The site on this DUF2171 domain-containing protein poses a problem of mixed chemistry. Its strands and loops set nonpolar alanine, isoleucine and methionine side chains among hydroxyls, amides and charged groups, so a binder has to cover the greasy parts without stranding the polar ones away from water.

Target sequence: MIDKTKIEEHAEIVGSCGNHVGTVDHVEGDFIKLTRDDSADGKHHYLPISALADIQPGRVITTMNHKAALSLLQDTPESGAGGFAAV

Starting minibinder, 73 residues: SLILMKNYRDQRRVLREIFDRVFNNPGVTFDEFIDEIRRRGGGPEVIRVIREEFPDFSEQFLRVLERRLREPS

Modelled complex:
């Protein structure tokens, strides 16, 4: 179980492969807001906390590789209810 | 009914089935992943098979996975 209070500002986010995904700005609800520093489009992106495997000092590890984790990033800190809510 | 992970061959076979399910369903959480390994009779000993058969996982991630599998169910 993920303890959101352990997520540190400026922590590095890495995939299960060990490769860089991004950097934590802060926690916003059920999402981690990433800094713009690693963003190709200059925007903040959001990673769902449900995608995390572990939180360590200065590091956050996702359950999937960095490419898959990057594909989960959202432009808003909202659940994607429309995407998978369809029957 | 379930095929349990009793030996290396069964461990490899069952782990591939679990990982294929996870890769095909990005909604599977880490807790659900751990639970499925345990349900199939797996414990921390399966890390050897995972390291050998799925080379894309970092040692740091494997250490996390091993720790979670050692925890009481």
């Amino acid at each position: 179980m993920i303890d959101k209070t352990k997520i540190e500002e400026h922590a590095e986010i890495v995939g299960s492969c060990g490769n860089h995904v991004g950097t934590v700005d802060h926690v916003e609800g059920d999402f981690i807001k990433l800094t713009r520093d690693d963003s190709a489009d200059g925007k903040h992106h959001y990673l769902p906390i449900s995608a995390l495997a572990d939180i360590q000092p200065g590091r956050v590890i996702t359950t999937m590789n960095h490419k898959a984790a990057l594909s989960l990033l959202q432009d808003t800190p909202e659940s994607g209810a429309g995407g998978f809510a369809a029957v | 009914s379930l095929i349990l992970m009793k030996n290396y061959r069964d461990q490899r076979r069952v782990l591939r089935e679990i990982f294929d399910r996870v890769f095909n369903n990005p909604g599977v959480t880490f807790d659900e992943f751990i639970d499925e390994i345990r349900r199939r009779g797996g414990g921390p000993e399966v890390i050897r098979v995972i390291r050998e058969e799925f080379p894309d996982f970092s040692e740091q991630f494997l250490r996390v996975l091993e720790r979670r599998l050692r925890e009481p169910s």

Every structure here is predicted, and every effect on binding is computed from those structures rather than measured.

At the start, the binder's loop residues F57 and S58 meet the target loop around S16. The binder's helix 5 lays Q60, F61, V64 and R67 across the target strands bearing A53, D54, Q56, R59 and I61, while F30 of helix 3 rests against target A53 and T63. Each trial alters the current lead, which at first is this design.

## Trial 1: S58T

Binder S58 hydrogen-bonds to the backbone of target S16 through both its main chain and its hydroxyl, and lies against C17. The S58T variant is predicted to bind far worse. It finds no reliable position on the target. Threonine keeps the hydroxyl, so its extra methyl probably crowds the two loops or distorts their pairing.

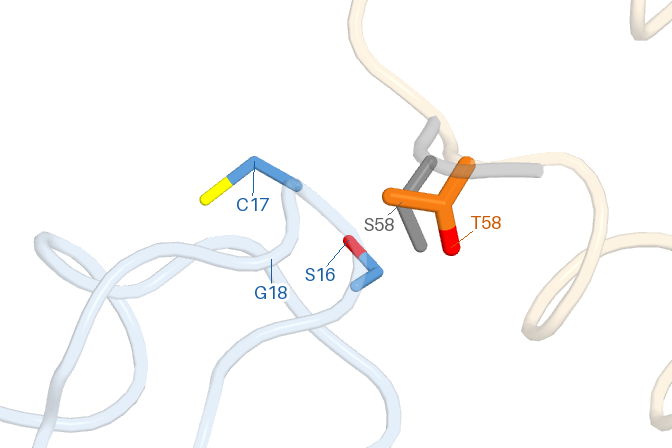
S58T beside target S16, C17 and G18, with the old side chain gray, the new one orange and target residues blue. The close-ups each come from a single predicted structure, whose polar contacts are dashed; the text goes by what most predictions agree on, which may be fewer bonds.

## Trial 2: P26I+D31F+S58T

S58T is joined by swaps at loop residue P26, which has no consistent target contact, and helix 3 residue D31, which grazes target M1. This combination falls far short of the current lead in predicted binding. Its placement is uncertain, and since S58T alone does similar damage, little can be inferred about the other swaps.

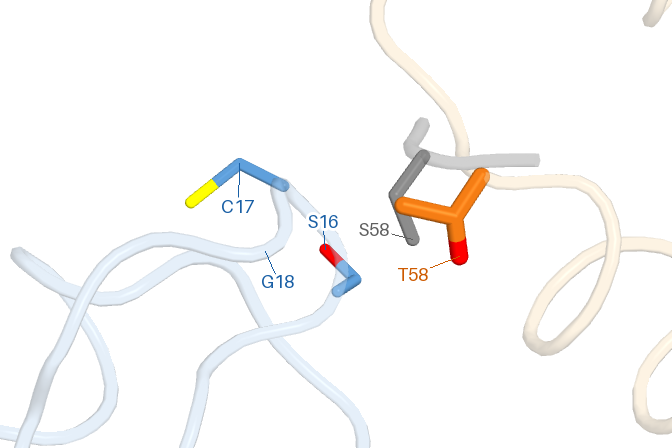
The S58T swap of this variant, near target S16, C17 and G18.

## Trial 3: Q60Y+F61Y+R67K

On binder helix 5, Q60 hydrogen-bonds to target Q56 and R59, F61 covers S16, A53 and T63, and R67 forms a salt bridge with D54. Checked computationally, swapping all three looks like a major downgrade. No dependable complex emerges. Added bulk, a buried hydroxyl or lysine's shorter reach could each be responsible.

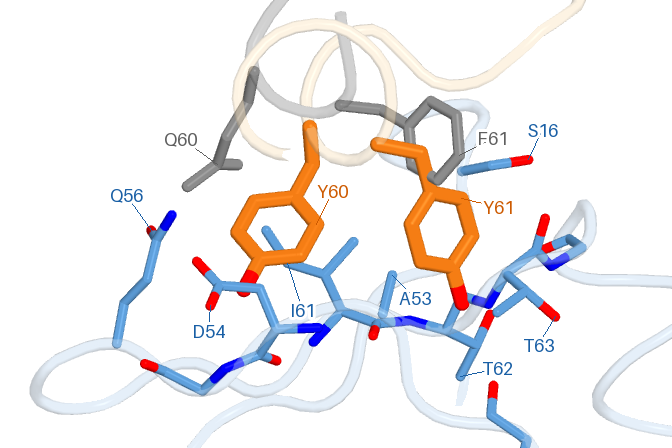
F61Y and Q60Y laid onto the earlier design's pose, near target S16, A53, Q56, I61 and T63.

## Trial 4: F61I

F61I replaces the ring lying over target S16, A53 and T63 with a branched aliphatic group. The variant is expected to bind much more weakly. It cannot be placed with confidence, which suggests that hydrophobicity alone is insufficient and that the ring's reach and flat face matter.

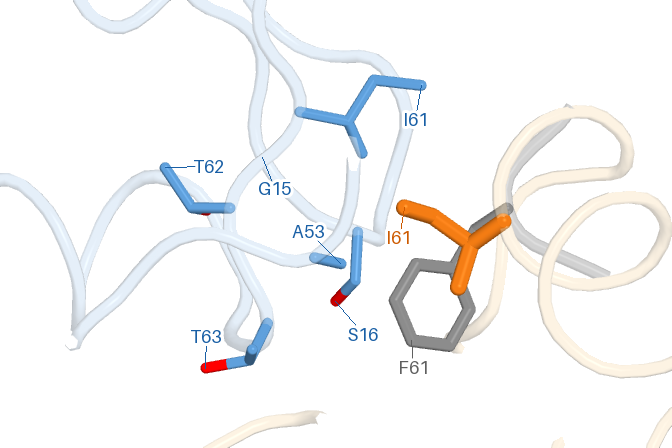
F61I superposed on the earlier design's pose, with target S16, A53, I61 and T63.

## Trial 5: P26I

The binder's loop proline, which has no regular partner on the target, becomes isoleucine. Carrying P26I, the binder roughly matches the current lead in modelled binding. I26 reaches A85 near the target's C-terminus, but this peripheral contact apparently adds little, and proline stays.

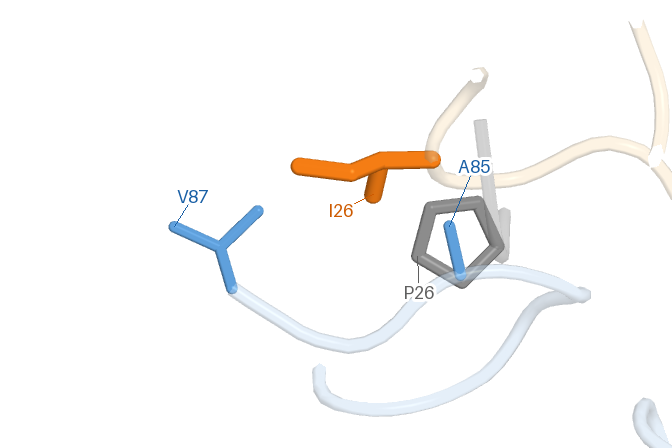
P26I with target A85 and V87.

## Trial 6: R21E+Q60A+V64A

R21 on binder helix 2 makes no lasting target contact, Q60 hydrogen-bonds to target Q56 and R59, and V64 leans on D54. In the prediction, the triple swap looks like a downgrade. E21 still lacks a partner, A60 only skims Q56, R59 and I61, and A64 remains against D54, while binder F61 gains contact with target I61. Either the smaller side chains or the charge reversal could account for the loss.

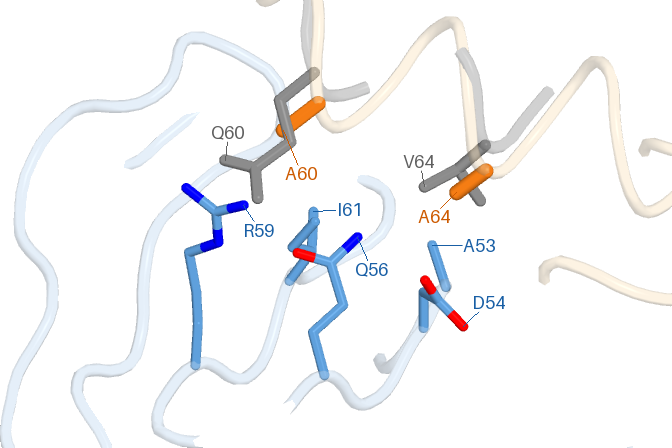
Q60A and V64A facing target A53, D54, Q56, R59 and I61.

## Trial 7: D31I

Binder D31, on helix 3, only brushes target M1. The D31I variant binds far worse, according to the prediction. No trustworthy pose remains, and so faint a contact does not explain why. A bulky, beta-branched side chain may disturb the helix.

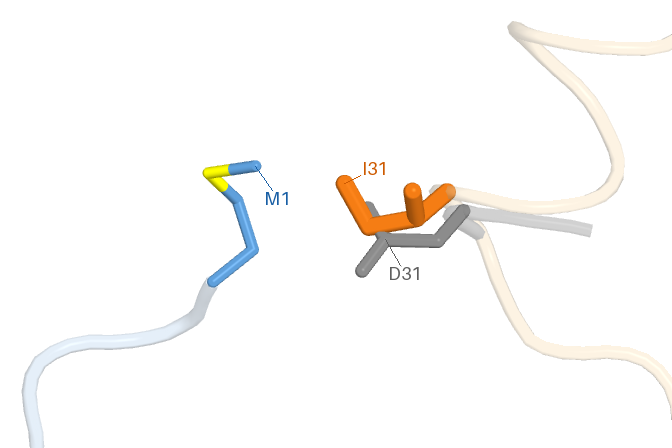
D31I next to target M1.

## Trial 8: D31Y+F57S+F61N

Tyrosine replaces D31 near target M1, and smaller polar residues replace F57 and F61, both of which touch target S16. This binder is predicted to underperform the current lead by a wide margin. Its docking is unresolved. Losing the F61 ring is a plausible cause, given F61I, but the other swaps may contribute.

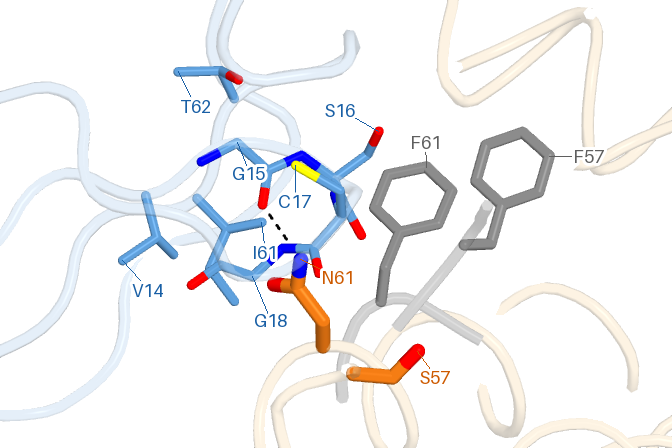
F61N and F57S by the target's V14 to G18 stretch, I61 and T62.

## Trial 9: F57L

Binder loop residue F57 rests against target S16. Checked by computation, F57L looks like an upgrade, and it becomes the current lead. Leucine keeps the S16 contact, while binder F23 now meets target M64 and binder P26 meets L72. A smaller nonpolar side chain may let the binder settle more closely at another part of the site.

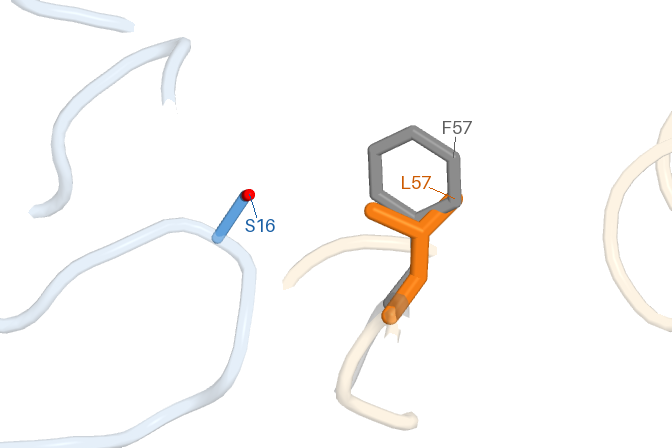
F57L against target S16.

## Trial 10: Q60A

In the current lead, binder Q60 hydrogen-bonds to target R59 and lies against R59 and I61. The Q60A variant is predicted to bind better, and is carried forward with F57L. Alanine hardly reaches either residue, binder F23 loses its hold on M64, and binder R63 comes close to the like-charged target R59. These contacts do not explain the gain. The glutamine appears dispensable, which points to R21E or V64A in trial 6, although that variant lacks F57L.

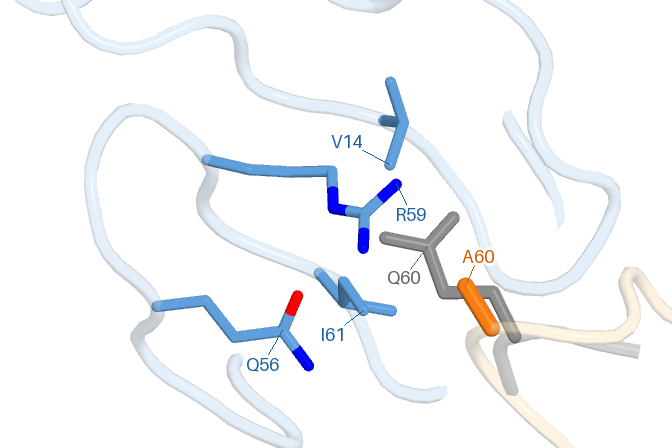
Q60A with target V14, Q56, R59 and I61.

## Trial 11: R68L

R68, on binder helix 5, makes only glancing contact with target M1 and A53. With R68L, the binder trails the current lead badly in computed binding. It has no convincing placement, a larger effect than the old contacts can explain. Arginine may instead support the binder's fold or complement the target's overall negative charge.

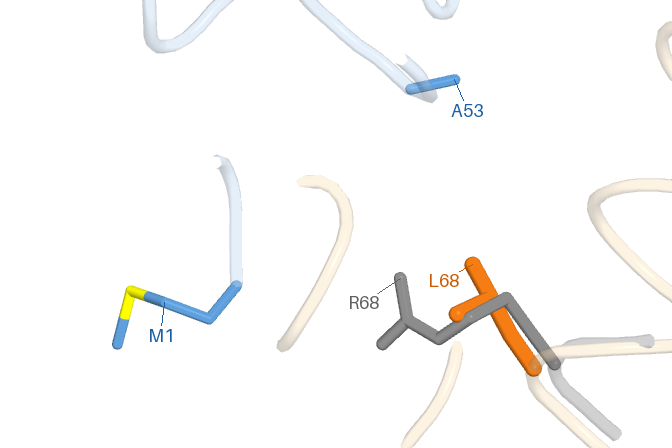
R68L near target M1 and A53.

## Trial 12: F61S

Binder F61 now sits against target S16 and T63. Once modelled, F61S looks like a severe downgrade. The complex is poorly defined, probably because serine leaves the ring's space unfilled, in keeping with F61I.

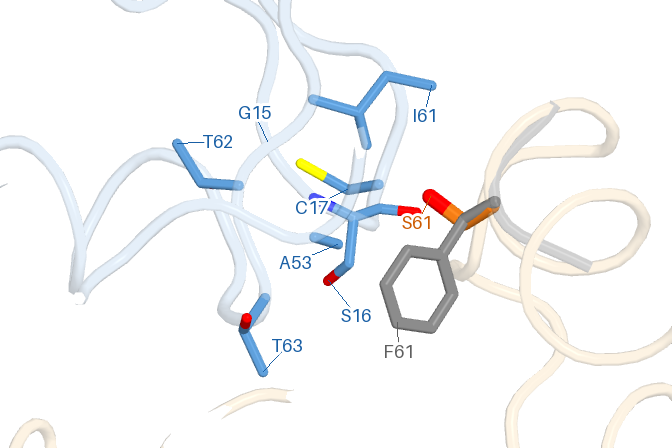
F61S laid onto the earlier design's pose, near target S16, A53, I61 and T63.

## Trial 13: D56L

Binder loop residue D56 lightly touches target S16 and C17. The D56L variant is expected to bind far worse. It adopts no reliable pose. The direct contacts seem too slight to explain this, but aspartate often stabilizes turns and may shape the loop that presents S58.

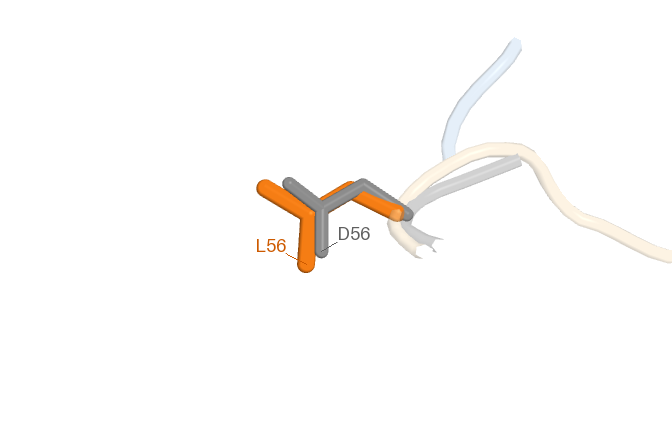
D56L, with no target residue close enough to be drawn.

## Trial 14: D31A

In the current lead, binder D31 hydrogen-bonds to the backbone of target M1. The binder carrying D31A is about level with that lead in predicted binding, and the swap is not kept. Alanine makes no persistent target contact, so the bond seems to be worth little. The D31I penalty therefore more likely comes from adding isoleucine than from removing aspartate.

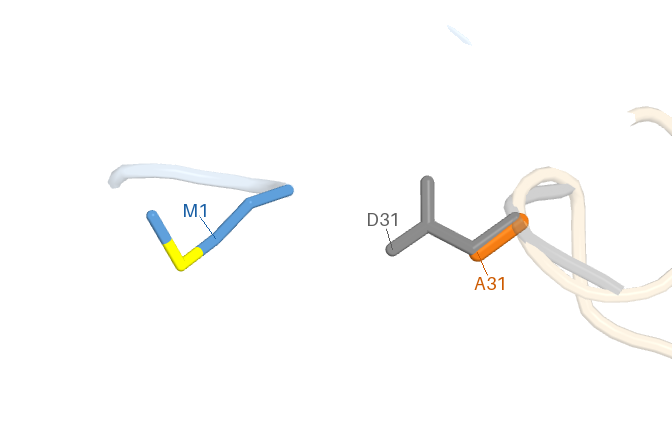
D31A beside target M1.

## Trial 15: V64S

V64, on binder helix 5, presses against target D54. Computationally, V64S looks like a large downgrade. Serine stays against D54 and hydrogen-bonds to it and to Q56, while binder P26 and F61 pick up target M64 and I61, respectively. The new hydrogen bonds may merely replace those made with water, failing to repay the loss of valine's nonpolar surface.

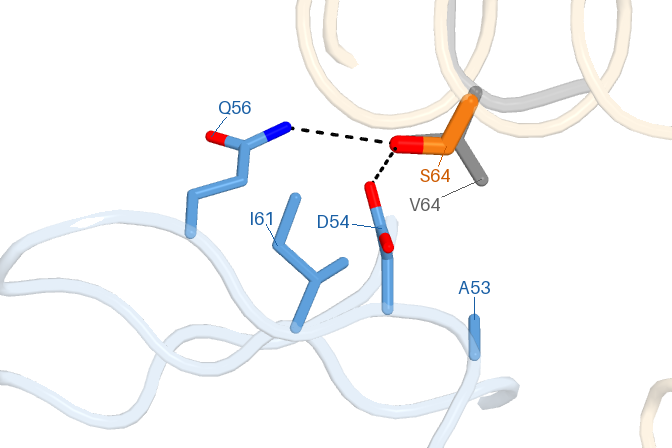
V64S among target A53, D54, Q56 and I61.

## Trial 16: V22S

V22, on binder helix 2, just reaches target T63. The V22S variant is predicted to bind worse. Serine holds no steady contact, and binder L57 loses its contact with target S16. Valine's methyl groups may help to position neighbouring parts of the binder.

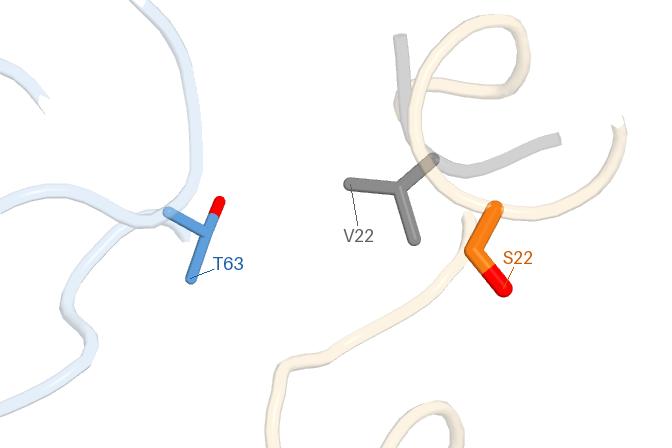
V22S with target T63.

## Trial 17: V64E

Glutamate replaces the binder valine that lies against target D54. This binder greatly underperforms the current lead in modelled binding. No credible pose is found. Repulsion from D54 is a likely cause, on top of the lost nonpolar contact suggested by V64S.

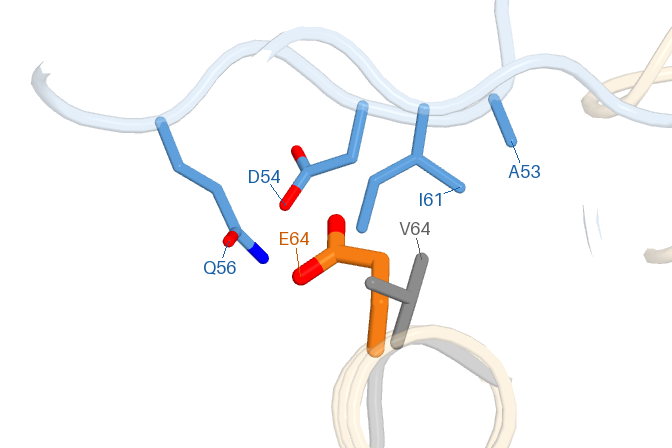
V64E superposed on the earlier design's pose, with target A53, D54, Q56 and I61.

## Trial 18: V22T+F23D+F33V

On binder helix 2, V22 grazes target T63 and F23 grazes N65, while F33 of helix 3 has no stable target contact. Checked in the model, the combination looks like an upgrade, and it becomes the current lead. T22 nestles against T63 and M64, D23 hydrogen-bonds to both the backbone and side chain of N65, and V33 brushes T63. Binder F30 gains a backbone hydrogen bond to T63 and binder V64 reaches A53, while the D31 bond to target M1 disappears.

Threonine retains the branched shape that serine lacks, and aspartate can accept hydrogen bonds where phenylalanine cannot. Both plausibly suit this target loop, but none of the three swaps is tested alone.

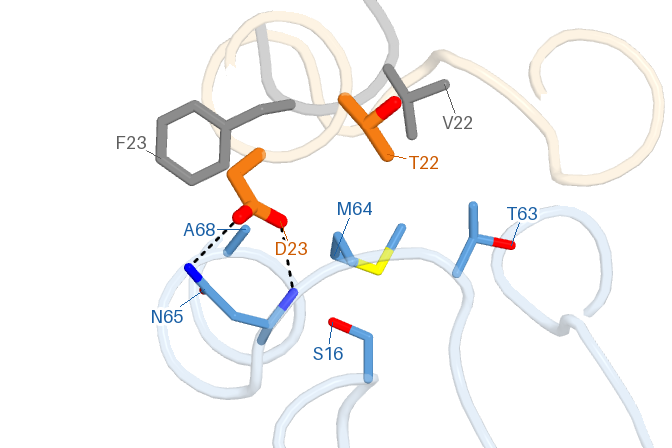
F23D and V22T with target S16, T63, M64, N65 and A68.

## What the target wants

The best design of the series carries V22T+F23D+F33V+F57L+Q60A. It has a confidently modelled interface and is predicted to bind far better than the start.

Final sequence: SLILMKNYRDQRRVLREIFDRTDNNPGVTFDEVIDEIRRRGGGPEVIRVIREEFPDLSEAFLRVLERRLREPS

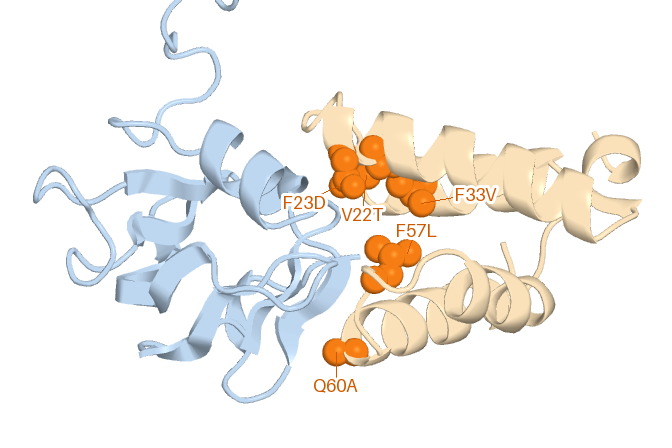
The whole final complex, with the target pale blue, the binder pale orange and side chains that differ from the start as orange spheres.

The predictions favor a binder built around serine at 58, paired with the backbone of target S16, phenylalanine at 61 over S16, A53 and T63, and nonpolar valine at 64 against A53 and D54. Binder F30 against A53 and T63 and the R67 salt bridge to D54 appear in both the starting and final designs, though neither is probed alone.

Around this core, they favor leucine over phenylalanine at binder position 57 and alanine over glutamine at 60. A small branched residue at 22 and a hydrogen-bond acceptor at 23 appear to suit the target's T63 to N65 loop, on evidence shared with F33V.

They disfavor threonine at binder position 58, loss of the ring at 61, serine or glutamate at 64, and serine at 22. They also weigh against large hydrophobic replacements for the binder's D31, D56 and R68, however little those charged residues touch the target.